# Tuning a minibinder against a Micrococcaceae PqqD family protein

The binder covered a largely hydrophobic sheet on a PqqD family protein from Micrococcaceae, along with neighboring loops and an exposed strand edge flanked by helices. It was a 64-residue minibinder with three helices and a long loop after the first.

Target sequence: MDKWYRPSGIAFELCEEAVYVLDLRDLQGDLRPRALQGPAAAIWLTLGTVDSPCPELDLVKSVAEEYGMELHEIEGPALDFLRDLESAGLAERMHA

Starting binder: RRRREELKLEALREEVVERLFRSGGVEPLSNFGALSESVEEVIARLVSSPNFQEVLRAILERQQ

Backbone model:
């Protein structure tokens, strides 16, 4: 079962209905904040840490409860967002 | 010793803050609608957060 966590080195700030994230791990790169809105923000905020990564099922359940949705309605989209975050370097997974 | 570390941290912070305002952009990662804050407000909130300061400090410690 995959577990997910926020990598260290990413600054973020929760504003009204968006989370703004800034990857400071590559200071030689393009320093532009990214905006996560709606369910994507909820997913990112529910990620664990490297020392306490969040099981994928628990993450999906937590987001489903927050938005009043059933697991089958949100599971696909939630996994797609997790993969998008992983591709952007904003989430990492840990396999057992 | 401690003063030198704080001066390095402050210099790095100033450089990063200046680059953020100079670039002037925020990229939406999820297409859920228009951003609610201006780019300047977003950058100001990010650089003022304790999280931002902690991340910069950790980067300096790793680079020494």
């Amino acid at each position: 079962m995959d577990k997910w966590y926020r990598p260290s080195g990413i600054a973020f700030e929760l504003c009204e209905e968006a989370v703004y994230v800034l990857d400071l791990r590559d200071l030689q790169g393009d320093l532009r904040p990214r905006a996560l809105q709606g369910p994507a923000a909820a997913i990112w905020l529910t990620l664990g840490t490297v020392d306490s990564p969040c099981p994928e099922l628990d993450l999906v359940k937590s987001v489903a409860e927050e938005y009043g949705m059933e697991l089958h309605e949100i599971e696909g989209p939630a996994l797609d967002f997790l993969r998008d975050l992983e591709s952007a370097g904003l989430a990492e997974r840990m396999h057992a | 010793r401690r003063r030198r570390e704080e001066l390095k941290l402050e210099a790095l912070r100033e450089e990063v803050v200046e680059r953020l305002f100079r670039s002037g952009g925020v990229e939406p990662l999820s297409n859920f609608g228009a951003l609610s804050e201006s780019v300047e407000e977003v950058i100001a909130r990010l650089v003022s957060s304790p999280n931002f300061q902690e991340v910069l400090r950790a980067i300096l410690e790793r680079q020494q």

All structures and binding effects here were computed, and none was tested experimentally. Each round made substitutions in the running best binder.

## Round 1: L to I at position 46

Binder L46, in helix 2, lay against target F12, E13, Y20 and P33. Isoleucine left predicted binding about the same and was not kept. It traded target F12 and E13 for L22, which binder F52 also reached, so the changes may have balanced out.

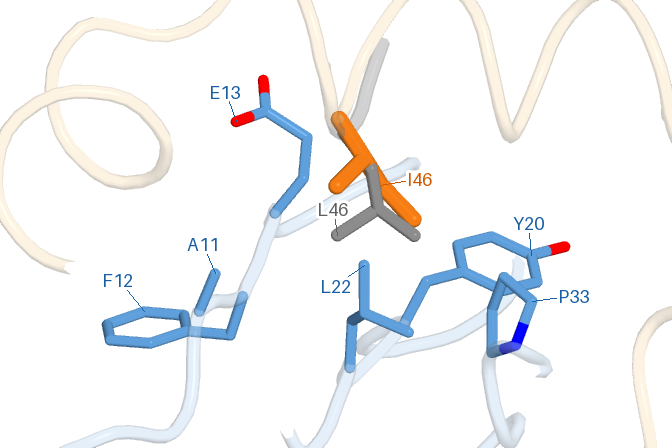
L to I at position 46 near target F12, Y20, L22 and P33, with the old side chain gray, the new one orange and target residues blue. Only one of the repeated predictions is pictured each time, with dashes for its possible hydrogen bonds; the text counts only contacts that most of the models share.

## Round 2: L to I at position 12, N to P at position 51

Binder L12, in helix 1, touched target L27, while binder N51, in helix 3, rested on target F12 and hydrogen-bonded to its backbone. The pair was predicted to bind more weakly and was dropped. No reliable pose emerged. Proline cannot donate a hydrogen bond, which may have mattered, but neither substitution was tested alone.

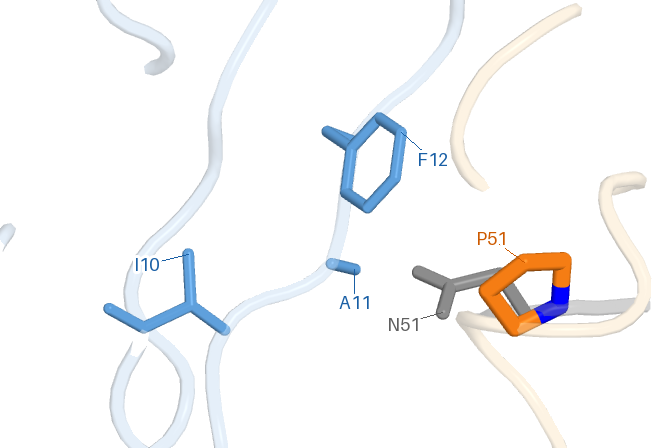
N to P at position 51 beside target I10, A11 and F12.

## Round 3: R to V at position 19, V to W at position 55

In helix 1, binder R19 hydrogen-bonded to the backbone of target L27 and G29 and leaned on L31. In helix 3, binder V55 met target G9, A11 and L24. The calculation strongly disfavored this variant, leaving its placement uncertain. Valine cannot make arginine's side-chain hydrogen bonds, and tryptophan may have crowded a shallow site.

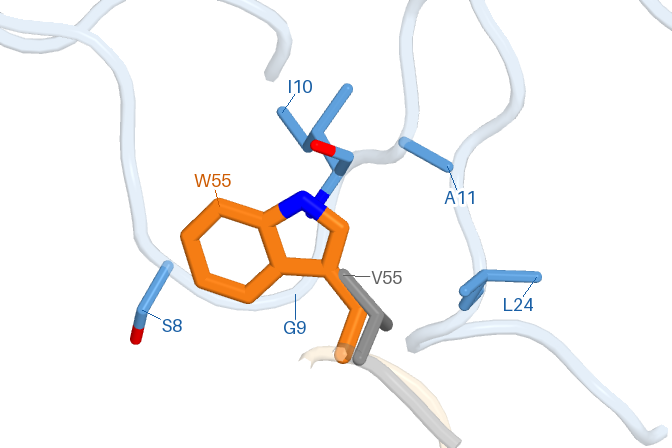
V to W at position 55 near target G9, A11 and L24.

## Round 4: E to Q at position 37

Binder E37, in the long loop, lay against target Y20 and hydrogen-bonded to it. The score was essentially unmoved, so glutamate stayed. Glutamine touched target C15 instead, suggesting that the bond to Y20 was dispensable.

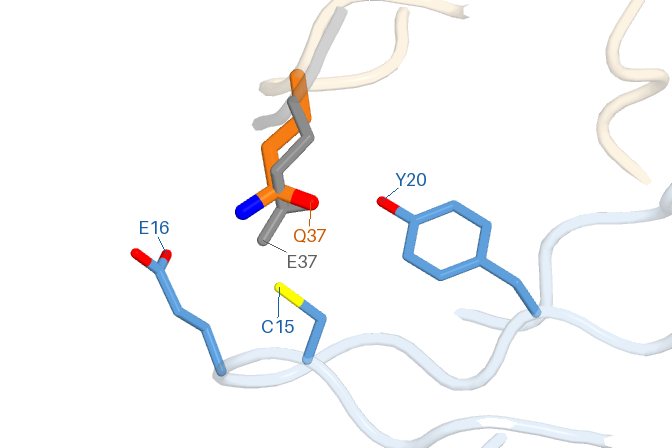
E to Q at position 37 near target C15, E16 and Y20.

## Round 5: L to D at position 20

Binder L20, in helix 1, nestled among target L22, L31 and P33. Aspartate brought a large predicted loss, with no dependable pose. Burying a charge among these nonpolar side chains was probably costly, as was losing leucine's packing.

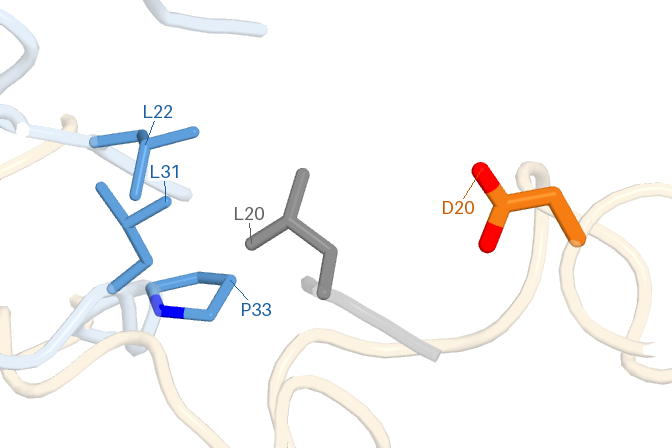
L to D at position 20, overlaid on the earlier pose near target L22, L31 and P33.

## Round 6: L to A at position 20, S to P at position 23

Besides L20 in its hydrophobic patch, this round changed binder S23, which hydrogen-bonded to the backbone of target L31. The variant was far inferior by the score and could not be placed reliably. Alanine may have left a cavity, while proline removed a hydroxyl and could have distorted the end of helix 1.

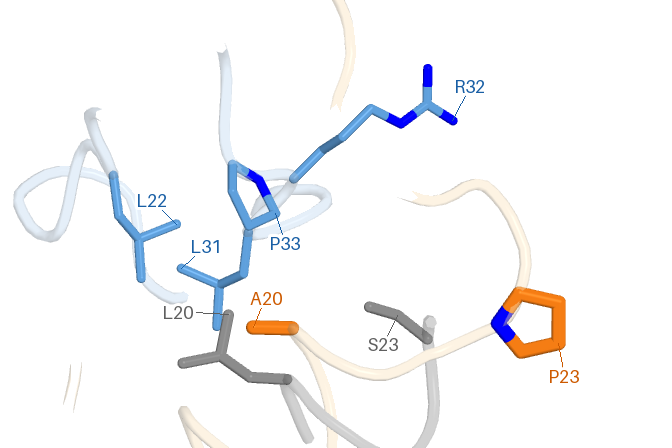
L to A at position 20 and S to P at position 23 near target L22, L31 and P33.

## Round 7: V to A at position 26, E to V at position 27

In the loop, binder V26 touched target Y20 and P33, and binder E27 paired backbone to backbone with target P33 and A35. The substitutions were predicted to diminish binding and were discarded. The pose was uncertain, but valine retains the same backbone groups, so lost side-chain interactions or an altered loop shape seem plausible causes.

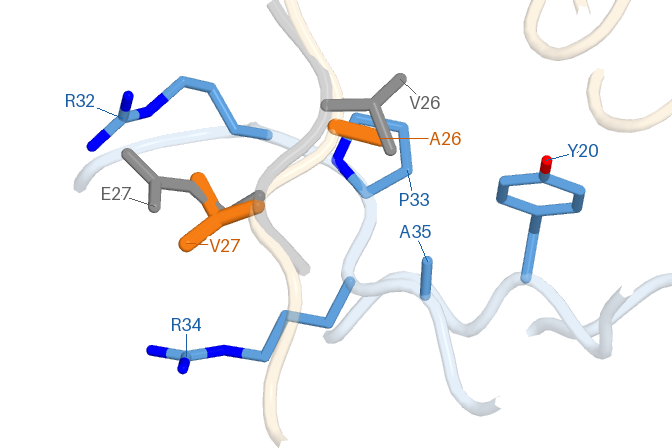
V to A at position 26 and E to V at position 27 near target Y20, P33 and A35.

## Round 8: S to A at position 49

Binder S49, between helices 2 and 3, only grazed target F12 and E13. Predicted binding hardly changed, and serine was retained. Alanine made the same faint contact, so the hydroxyl apparently contributed little.

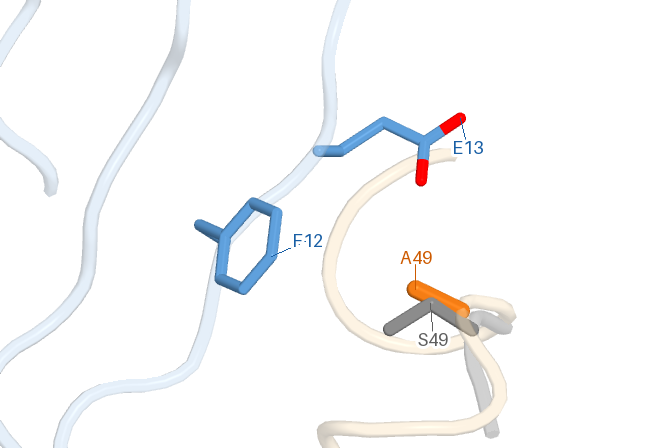
S to A at position 49 beside target F12 and E13.

## Round 9: G to T at position 25, L to M at position 29, S to K at position 36

All three sat in the binder's long loop. G25 brushed target R32 and P33, L29 touched target L36 and paired with the A35 backbone, and S36 had no lasting contact. The combination was predicted to bind more tightly and became the running best.

Binder M29 kept the old interactions and reached target D84, L85 and L90. Binder T25 only skimmed target P33, and K36 remained free. Elsewhere, binder V26 lost target Y20 and binder L46 lost target P33. Methionine's long, flexible side chain is a plausible source of the gain, though it was not isolated.

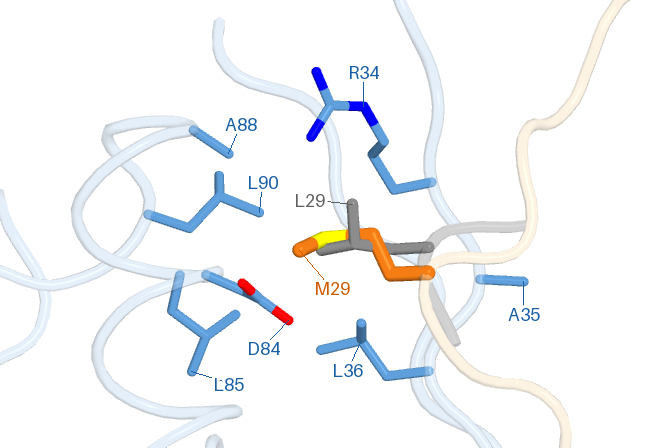
L to M at position 29 among target L36, D84, L85 and L90.

## Round 10: P to D at position 28

Binder P28, also in the loop, made only glancing contact with target A35. The calculation favored aspartate, which was carried forward.

Binder D28 hydrogen-bonded to target Q37. Binder S30 and G33 also gained hydrogen bonds to that glutamine, while binder A34 lost its own and F32 left target A40. Replacing the rigid proline with a hydrogen-bond acceptor probably helped the loop settle around target Q37.

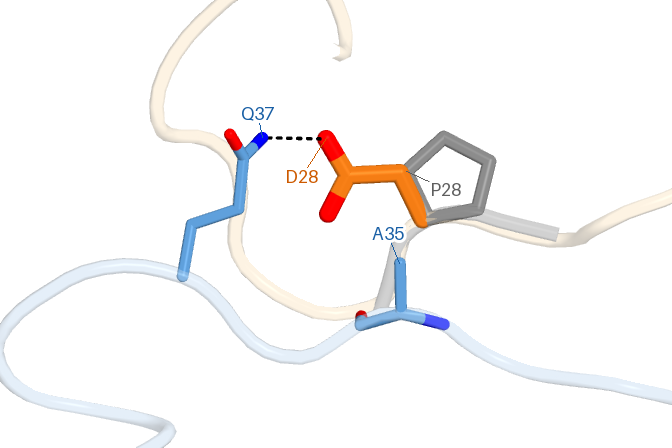
P to D at position 28 beside target A35 and Q37.

## Round 11: V to I at position 42, N to S at position 51

Binder V42, in helix 2, touched target Y20, and binder N51 still bonded to the target F12 backbone. Together the substitutions gave a predicted gain and formed the new running best.

Binder I42 stayed on target Y20, while S51 kept the backbone bond and now rested on target A11. Binder E37 and F52 gained contact with target Y20 and L22, respectively. A slightly larger hydrophobe and a shorter polar residue may have seated the helices more snugly, but their shares are unknown.

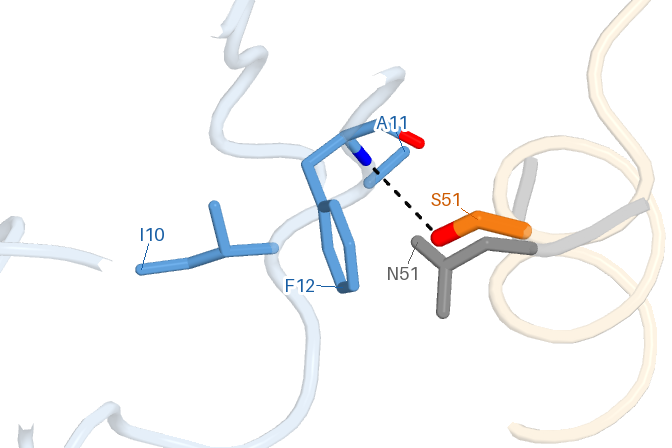
N to S at position 51 beside target I10, A11 and F12.

## Round 12: L to R at position 20, A to I at position 34, F to A at position 52

Binder L20 filled its usual patch, loop residue A34 lightly touched target Q37, and F52 in helix 3 covered target A11, L22 and L24. This variant was predicted to bind much more weakly and had no trustworthy pose. Charge at position 20 and the missing ring at 52 could each have disrupted hydrophobic packing.

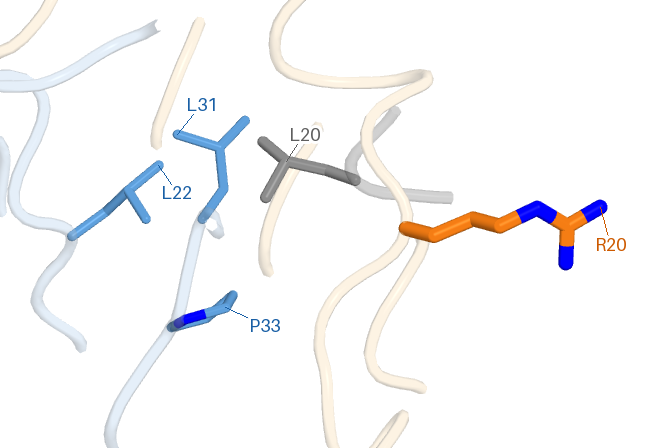
L to R at position 20, overlaid on the earlier pose near target L22, L31 and P33.

## Round 13: R to L at position 19, M to F at position 29, L to F at position 56

Binder R19 bonded to the backbone of target L27 and G29. Binder M29 by now touched target R34, L36, D84, L85 and A88, and binder L56, in helix 3, met target L24. A large predicted loss ruled out this set.

Both phenylalanines kept the old contacts, and binder F29 added target F81. Binder L19 still touched target L31 but made no hydrogen bonds. Elsewhere, binder E27 gained target R34 and binder L35 lost target Q37. Losing arginine's bonds would also fit round 3, although the bulky rings may have contributed.

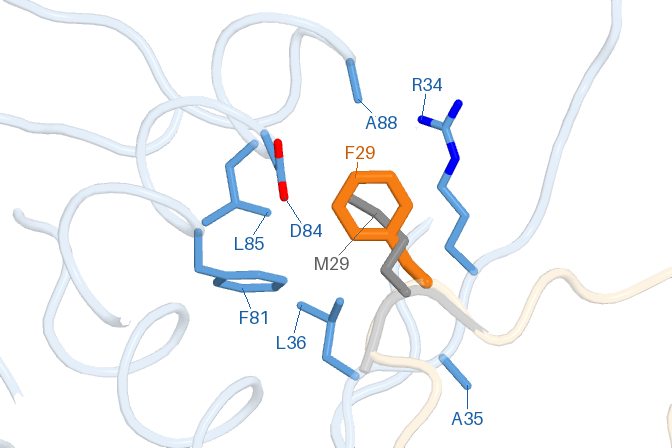
M to F at position 29 among target L36, F81, L85 and A88.

## Round 14: L to I at position 20, F to Y at position 32, F to R at position 52

Binder L20 and F52 flanked target L22, while loop residue F32 lay on target Q37 and P39. The variant was heavily disfavored by the calculation, and its binding mode was unresolved. Arginine on a nonpolar patch is a likely culprit, so this does not show that the milder substitutions were harmful.

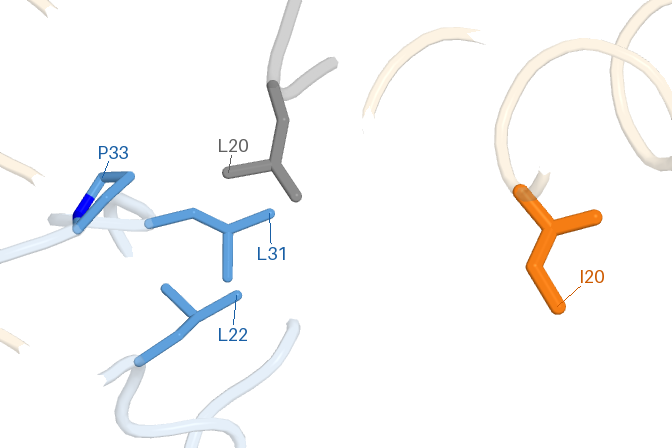
L to I at position 20, overlaid on the earlier pose near target L22, L31 and P33.

## Round 15: L to I at position 46

In the running best, binder L46 now touched target F12, Y20, V21 and L22. Isoleucine again made no clear predicted difference and was set aside. It kept target Y20 and L22, which apparently sufficed.

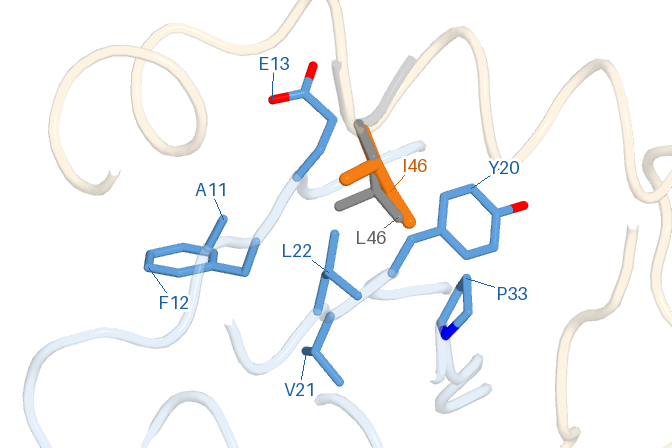
L to I at position 46 near target F12, Y20, V21 and L22.

## Round 16: S to D at position 30, L to R at position 56

Binder S30 lay against target Q37 and bonded to its backbone, and binder L56 touched target L24. The pair was predicted to diminish binding sharply, and no pose was convincing. Aspartate may have upset the loop's hydrogen bonding, or arginine may have suited the nonpolar contact poorly.

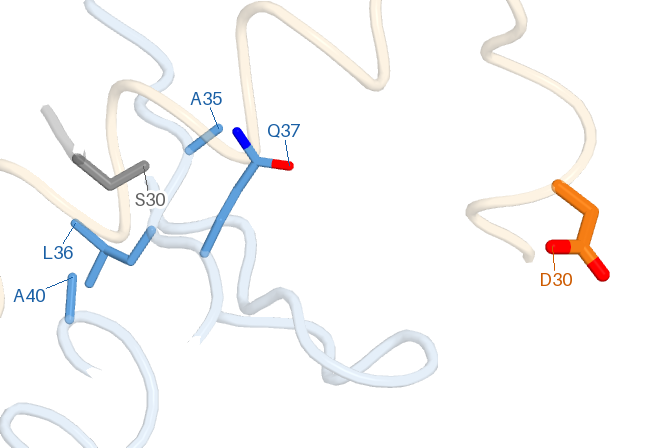
S to D at position 30, overlaid on the earlier pose near target L36, Q37 and A40.

## Round 17: L to I at position 46, Q to R at position 63

Binder L46 sat on the sheet as before, and Q63, at the end of helix 3, had no persistent contact. The variant was level with the running best by the score and was not adopted. Binder I46 kept target Y20 and L22, and R63 just brushed target L27. Binder G33 and L35 lost their interactions with target Q37, with little apparent net cost.

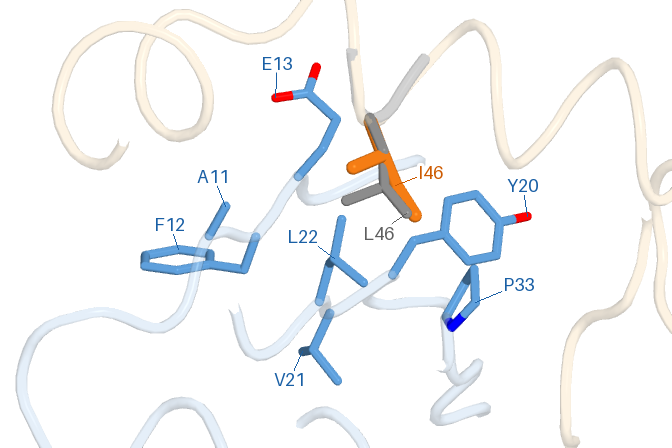
L to I at position 46 beside target F12, Y20 and L22.

## What the predictions favor

The best design overall came from round 11 and carried the substitutions from rounds 9, 10 and 11. It was predicted to bind far more tightly than the start, with a confidently modeled interface.

Final binder: RRRREELKLEALREEVVERLFRSGTVEDMSNFGALKESVEEIIARLVSSPSFQEVLRAILERQQ

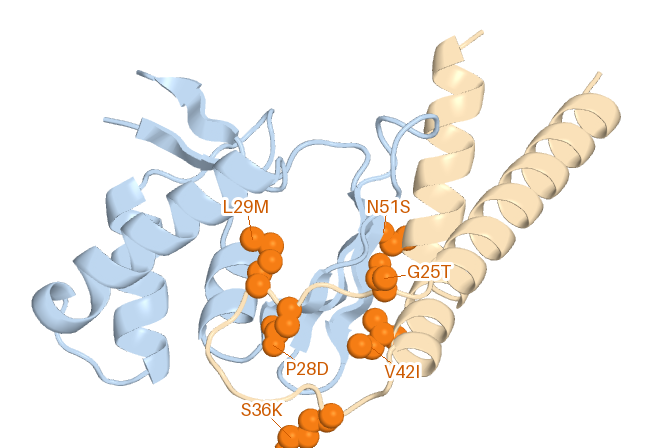
The final complex, with the target pale blue, the binder pale orange and side chains that differ from the start as orange spheres.

On the sheet and adjoining loops, the predictions favor hydrophobic coverage of target A11, Y20, L22, L24, L31 and P33. Binder L20 had the most direct support, with F52, V55 and L56 completing the patch. Position 46 accepted leucine or isoleucine, and isoleucine suited 42.

Along the strand edge, they favor backbone pairing from binder positions 27 and 29, a flexible hydrophobe at 29 reaching toward target L85, and D28 and S30 bonding to target Q37. In the final model, binder E27 also formed salt bridges with target R32 and R34, while binder R19 and S51 hydrogen-bonded to the target backbone. Positions 37 and 49 tolerated conservative changes.

The calculations argue most directly against burying charge at binder position 20. With less certainty, because those substitutions came in groups, they also discourage charge at 52 or 56, shrinking 20 or 52, tryptophan at 55, proline at 23 or 51, and a hydrophobe in place of R19.